Engineer: The target is Repressor protein c: MELAEKLKAIRLKEGLTQAELCDATGIALSSYKKYELGLRVEVSSIALLKIAGHERFKKYVLWLMTGDTAPKCGQVSPV

The starting design is a 92-residue minibinder: STKEAVLRAVREIAAERGLVALVYLDEDRGLNAYYLLVRRPGVEEGEEAGVEEPPNETVTSFETNPDDEEEIVRMARAKVEKAIAELEARLQ

Computed backbone of the complex, before any changes:
């Protein structure tokens, strides 16, 4: 699963619009739209840290970065 | 196709300002999502480590459940004009 698809899956699992996710994380909306479309091969490390460090989304960070889960440690996938 | 009609319209508007426009179509929560990217020509990478919003381009979007191409094109025009204005303000 590509990074763009993973970002979208997390957002949809949380029931958020792109604007709501960006408002929560501080990621620029224009940039986030590009990340979900796969318009950039790379996503900014700052943007990824804003997601990974956020209390609402940090439970997905292992899956986001590796594809793995660790439910006993509170790390889950959105799908 | 409707995507081609949208592209034609937004390219015309962008070209009046010396800008490049691209259109992408996706789905979000059951609706069509038209993404409109506008950028300065010849500046392909605003990609820099730590830069989240490159100054040379912007993306906007709108969602629609369309049967009416003329309405969709009208929405795209309004969106791209606003996006161009915002981009130009950042380039100052």
């Amino acid at each position: 699963m590509e990074l763009a698809e993973k970002l979208k899956a997390i957002r949809l699992k949380e029931g958020l619009t792109q604007a709501e996710l960006c408002d929560a994380t501080g990621i620029a909306l224009s940039s986030y739209k590009k990340y979900e479309l796969g318009l950039r091969v790379e996503v900014s490390s700052i943007a990824l840290l804003k997601i990974a460090g956020h209390e609402r989304f940090k439970k997905y960070v292992l899956w986001l970065m590796t594809g793995d889960t660790a439910p006993k440690c509170g790390q889950v996938s959105p799908v | 196709s409707t995507k081609e009609a949208v592209l034609r319209a937004v390219r015309e508007i962008a070209a009046e300002r010396g800008l490049v426009a691209l259109v992408y179509l996706d789905e979000d929560r059951g609706l069509n999502a038209y993404y409109l990217l506008v950028r300065r020509p010849g500046v392909e990478e605003g990609e820099e480590a730590g830069v989240e919003e490159p100054p040379n381009e912007t993306v906007t979007s709108f969602e629609t459940n369309p049967d009416d191409e003329e309405e969709i094109v009208r929405m795209a025009r309004a969106k791209v004009e606003k996006a161009i204005a915002e981009l130009e303000a950042r380039l100052q």

How does it sit on the target?

Analyst: All structures and binding effects here are predicted, not measured. The binder lays three strands against a largely helical surface. On the first, Y24 rests against target L37 and L39, D26 and D28 form salt bridges with target K8 and R11, and E27 makes a backbone hydrogen bond to K8. Just beyond, R29 touches target L12, near the like-charged R11.

On the second strand, Y35 hydrogen-bonds to target Q18 and lies against K33 and L37. On the third, E57 pairs with target K34, V59 covers K33 and K34, and S61 hydrogen-bonds to K33. The binder's loop residues E52 and E53 also reach the target. This design is our first baseline.

Engineer: Does D28→L tend to improve or spoil binding?

Analyst: It is predicted to spoil it. Leucine cannot keep the salt bridge to target R11, and no reliable pose emerges, which suggests that the charge pair helps anchor the first strand.

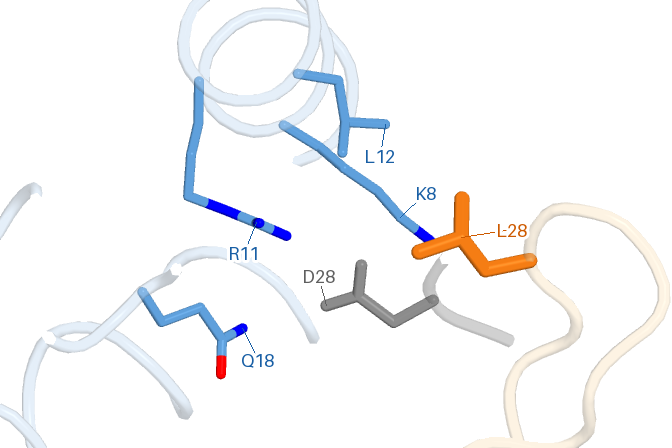
D28→L, with the old side chain gray, the new one orange, and target K8, R11, L12 and Q18 blue. These views use one predicted model apiece and draw its polar contacts as dashes; the text follows the consensus of the predictions, so the two can differ.

Engineer: How should E52→L rank against the baseline?

Analyst: Below it, as modelled. The glutamate has a salt bridge to target K50 and a backbone hydrogen bond to S31. Leucine only grazes target A28 and S31, apparently too little to repay the lost polar contacts.

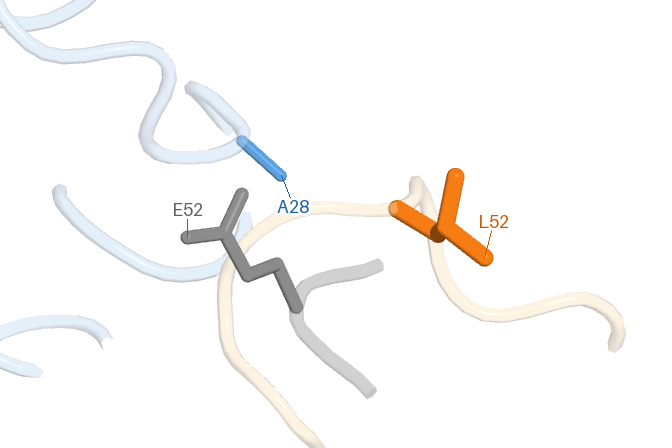
E52→L near target A28, with the old binder laid onto the new pose.

Engineer: Does R29→Q/P54→Q do anything to binding?

Analyst: Yes, it greatly weakens predicted binding and leaves the pose uncertain. Both are loop positions: R29 normally touches target L12, and P54 skims S31 and K34. Losing proline may loosen its loop, but this round cannot separate the mutations.

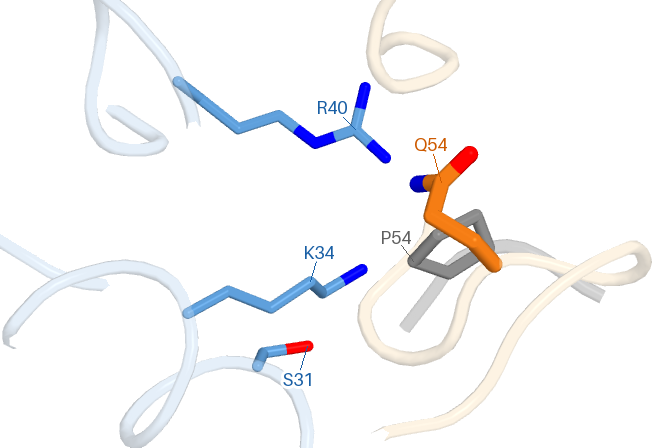
P54→Q beside target S31, K34 and R40.

Engineer: Is T58→S likely to help or hurt?

Analyst: It is expected to hurt badly, with no dependable pose. T58 only brushes target S30, so contacts don't explain the loss. Threonine's branched side chain may help the third strand hold its shape.

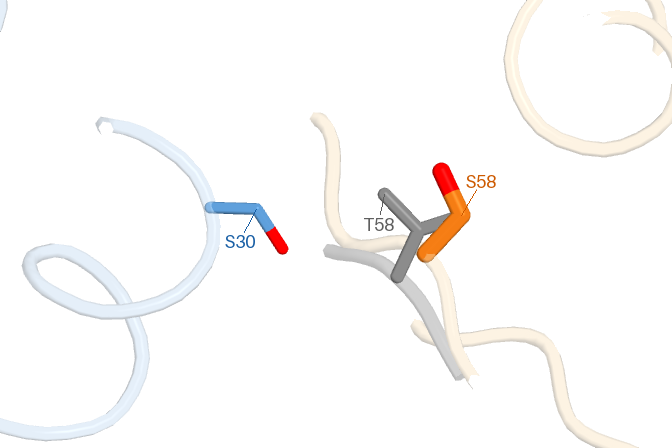
T58→S near target S30, with the variant laid onto the earlier pose.

Engineer: Where does D26→Y/E53→A rank?

Analyst: Far below the baseline in the predictions, without a settled pose. Tyrosine removes the charge that pairs with target K8, and alanine trims the loop side chain resting on target A28. Either or both could be responsible.

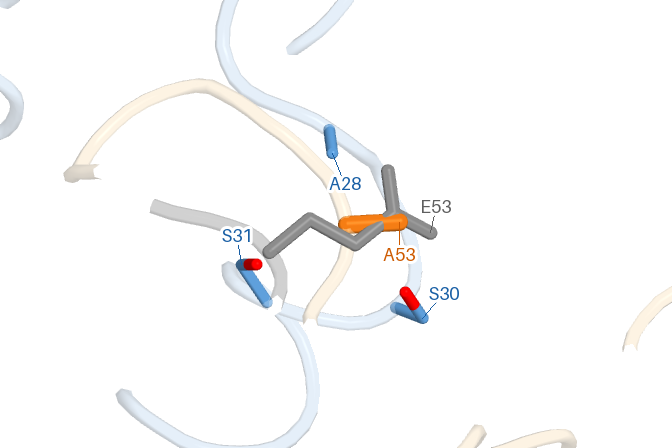
E53→A beside target A28, S30 and S31.

Engineer: Does E57→G affect binding at all?

Analyst: Yes, computed binding weakens sharply, and the binder has no clear placement. Glycine gives up the salt bridge to target K34 and probably makes the third strand more flexible too.

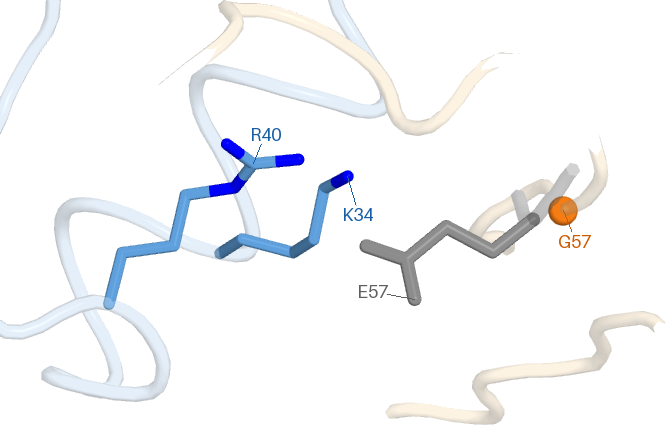
E57→G near target K34 and R40, with the variant laid onto the earlier pose.

Engineer: Does Y35→F improve binding or spoil it?

Analyst: It is predicted to spoil it severely. Phenylalanine keeps the ring that lies against target K33 and L37 but lacks the hydroxyl that bonds to Q18. No trustworthy pose remains, suggesting that this hydrogen bond matters.

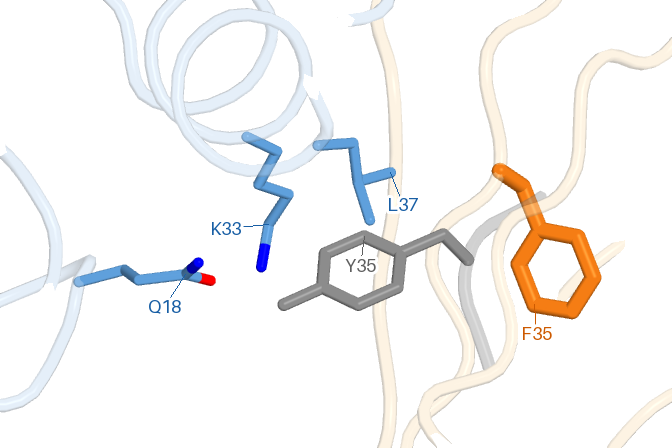
Y35→F near target Q18, K33 and L37, with the variant laid onto the earlier pose.

Engineer: How does Y35→M/E52→G compare with the baseline?

Analyst: It is modelled far below, with its pose unresolved. Methionine offers neither tyrosine's ring nor its hydroxyl for target Q18, and glycine cannot pair with target K50. Their separate costs are unknown.

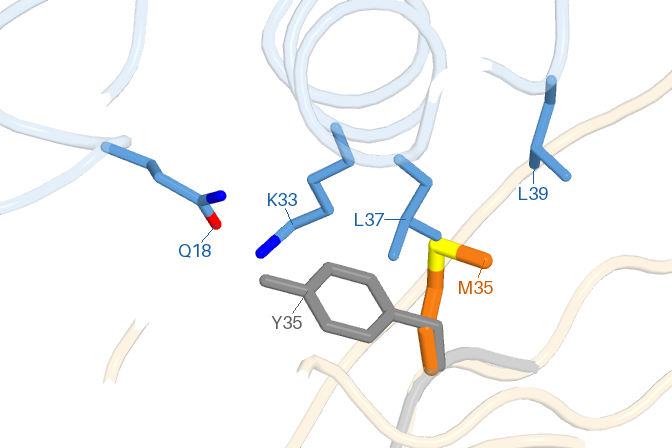
Y35→M near target Q18, K33, L37 and L39, with the variant laid onto the earlier pose.

Engineer: Does E53→Q make any difference?

Analyst: Yes, predicted binding is much weaker, and no convincing pose appears. E53 rests against target A28, which the similarly sized glutamine might also do, so that contact doesn't explain it. The negative charge may matter near this lysine-rich surface.

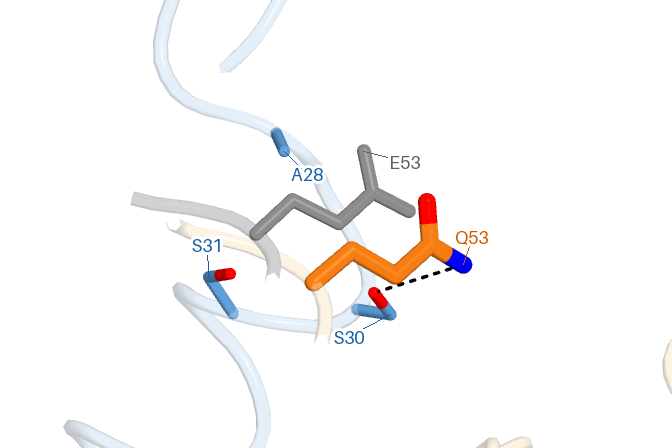
E53→Q beside target A28, S30 and S31.

Engineer: Does E63→F/D68→S tend to help or harm?

Analyst: It seems to do neither in the predictions. Neither position, on the third strand and in a loop respectively, holds a steady target contact before or after. Binder S61 loses its packing against target K33 without evident cost. The starting design remains the baseline.

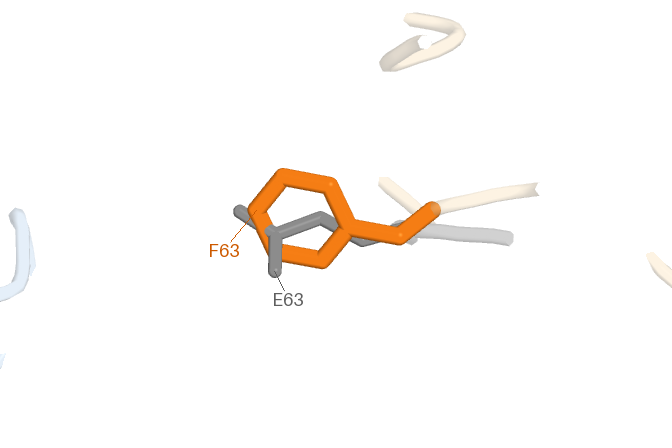
E63→F, with no target residue close enough to be drawn.

Engineer: How should E57→D/V59→I be ranked?

Analyst: Above the baseline in predicted binding, so both mutations carry forward. The shorter aspartate keeps the salt bridge to target K34, while isoleucine retains valine's contacts with K33 and K34 and also reaches S30. Fuller packing along the third strand is a plausible reason, though neither mutation is tested alone.

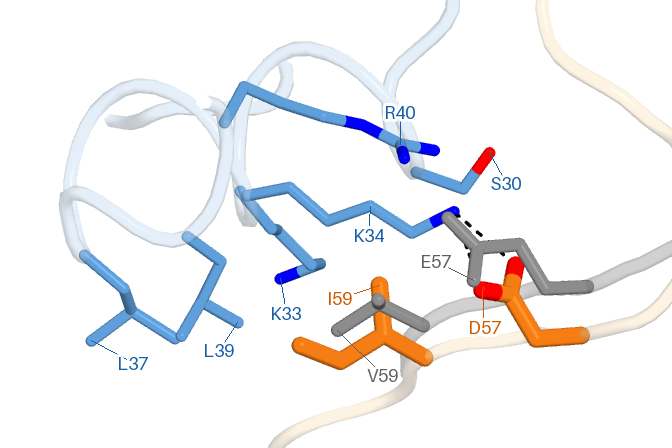
E57→D/V59→I with target S30, K33, K34, L37, L39 and R40.

Engineer: On that new baseline, does E27→N/R29→Q change binding?

Analyst: Yes, it is expected to weaken it. N27 loses the backbone hydrogen bond to target K8. Q29 still touches target L12 and removes the positive charge near R11, but any relief appears insufficient.

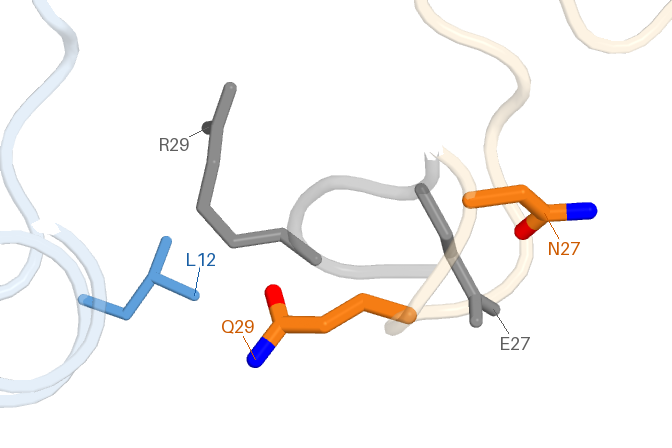
E27→N/R29→Q near target L12, with the old binder laid onto the new pose.

Engineer: Is Y35→L likely to improve or spoil binding?

Analyst: It spoils modelled binding badly, leaving no reliable pose. Leucine cannot bond to target Q18 or present a flat ring to K33 and L37. As with phenylalanine, hydrophobicity alone seems inadequate here.

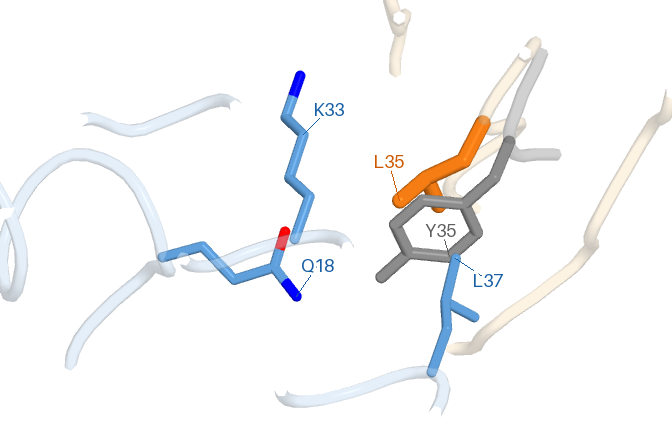
Y35→L beside target Q18, K33 and L37.

Engineer: Where does E27→I/S61→Q stand against the baseline?

Analyst: Below it, by prediction. I27 keeps the backbone bond to target K8, and Q61 still hydrogen-bonds to K33. The pose shifts, and binder Y35 gains packing against target Q18. The longer glutamine might force that shift, but the contacts don't account for the decline.

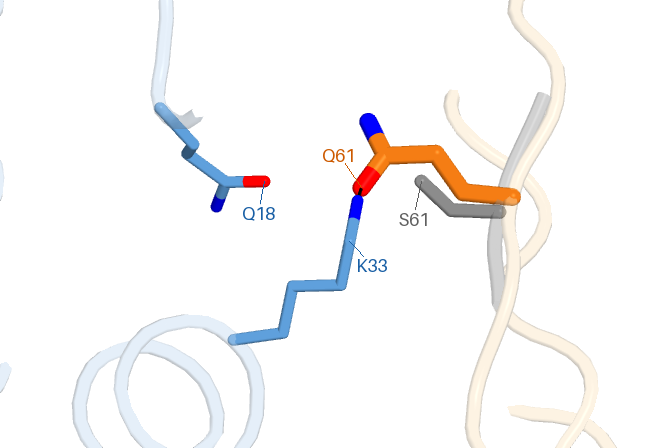
S61→Q beside target Q18 and K33.

Engineer: Does R29→L do anything on its own?

Analyst: Yes, it weakens computed binding. Leucine keeps contact with target L12, adds T17 and removes the like charge near R11. Binder Y35 also settles against target Q18, and binder D28 no longer sits near target E36. These changes look favorable, so the contacts leave the result unexplained.

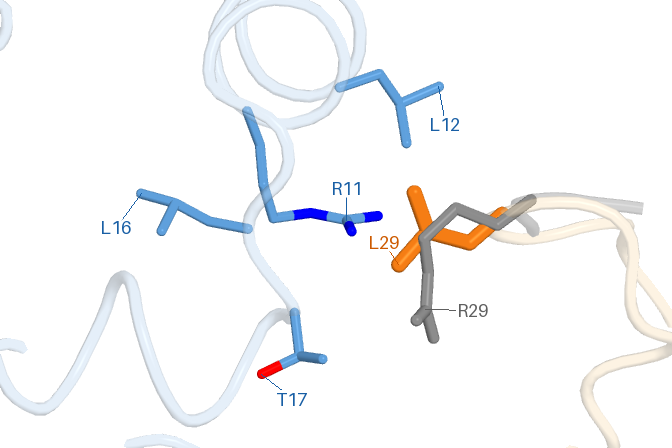
R29→L beside target R11, L12, L16 and T17.

Engineer: Does Y24→F/S61→F help or hurt?

Analyst: It is predicted to hurt greatly. F24 still lies against target L37 and L39, while F61 touches K33 without serine's hydrogen bond. That lost bond is a reasonable suspect, although the missing Y24 hydroxyl may contribute.

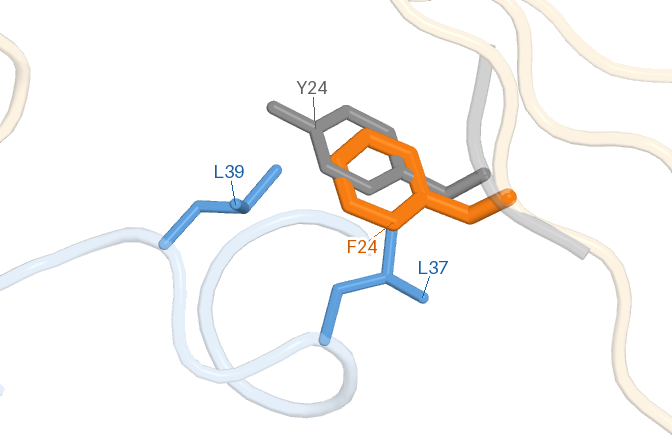
Y24→F beside target L37 and L39.

Engineer: How does Y24→R/R29→M rank?

Analyst: Below the baseline, as modelled. R24 hardly reaches target L37 and L39, a hydrophobic patch that probably suits a ring better than a charge. M29 spreads from target L12 onto G15, L16 and T17, and binder Y35 gains packing against Q18, yet the pair still loses ground.

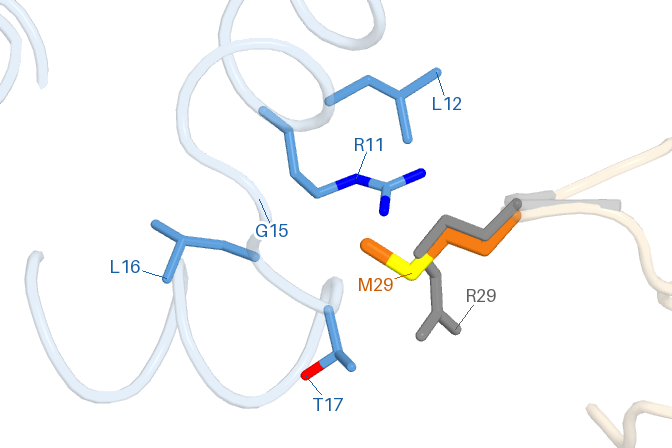
R29→M beside target R11, L12, G15, L16 and T17.

Engineer: Does L37→I, on the binder's own second strand, do anything?

Analyst: Not really, it is predicted to be neutral. Leucine skims target K34 and L39, and isoleucine skims only L39, so little seems to be at stake. The baseline keeps leucine.

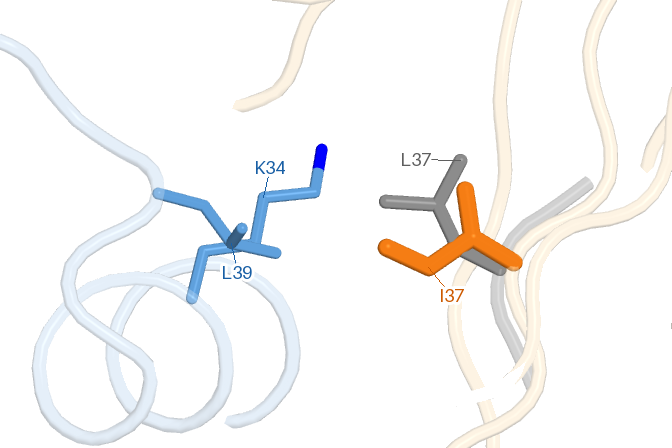
Binder L37→I beside target K34 and L39.

Engineer: Does D26→E tend to improve or spoil binding?

Analyst: It is predicted to improve it, and the mutation is kept. Glutamate preserves the salt bridge to target K8 and also reaches target L37, so its extra methylene plausibly adds useful packing. Binder Y35 gains packing against target Q18 too, though that also occurs in losing rounds.

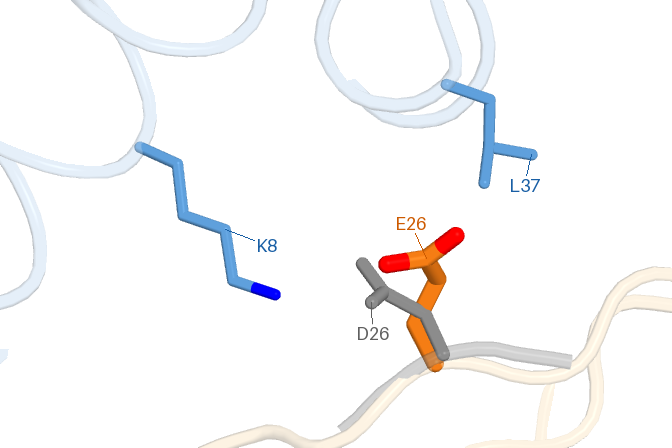
D26→E beside target K8 and L37.

Engineer: Which design is best overall?

Analyst: The one carrying D26→E/E57→D/V59→I, which ranks far above the start in predicted binding and has a confidently modelled interface: STKEAVLRAVREIAAERGLVALVYLEEDRGLNAYYLLVRRPGVEEGEEAGVEEPPNDTITSFETNPDDEEEIVRMARAKVEKAIAELEARLQ

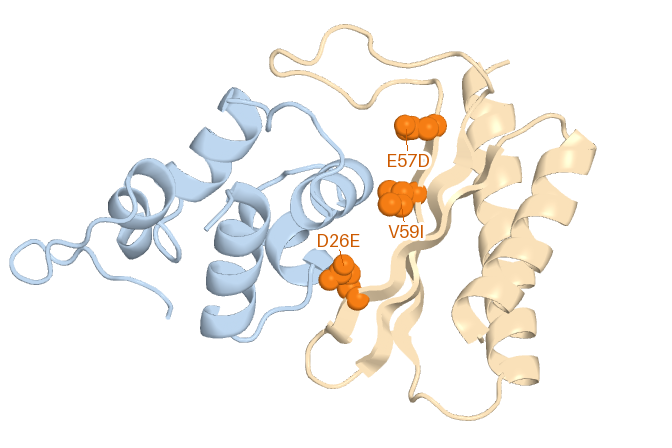
The whole final complex, with the target pale blue, the binder pale orange and the side chains that differ from the start as orange spheres.

Engineer: What does this target want from a binder?

Analyst: The predictions favor acidic side chains facing its basic ones: binder E26 with target K8, D28 with R11, and D57 with K34. They favor tyrosine at binder position 35, offering a hydroxyl to target Q18 and a ring to K33 and L37. Around it, the best design has aromatic Y24 over target L37 and L39, branched I59 across S30, K33 and K34, and small, polar S61 bonded to K33. Both gains come from modest changes in side-chain size that preserve the existing chemistry.

They also favor keeping binder T58, E53, which now hydrogen-bonds to target S30, and E27, with its backbone bond to K8, although E27 is only ever changed in pairs. Every variant replacing binder R29 fares worse, despite its closeness to target R11. The changes to avoid are neutralizing the interface acids, trading hydrogen-bonding groups for plain hydrophobic ones, and assuming that more contact alone means better predicted binding.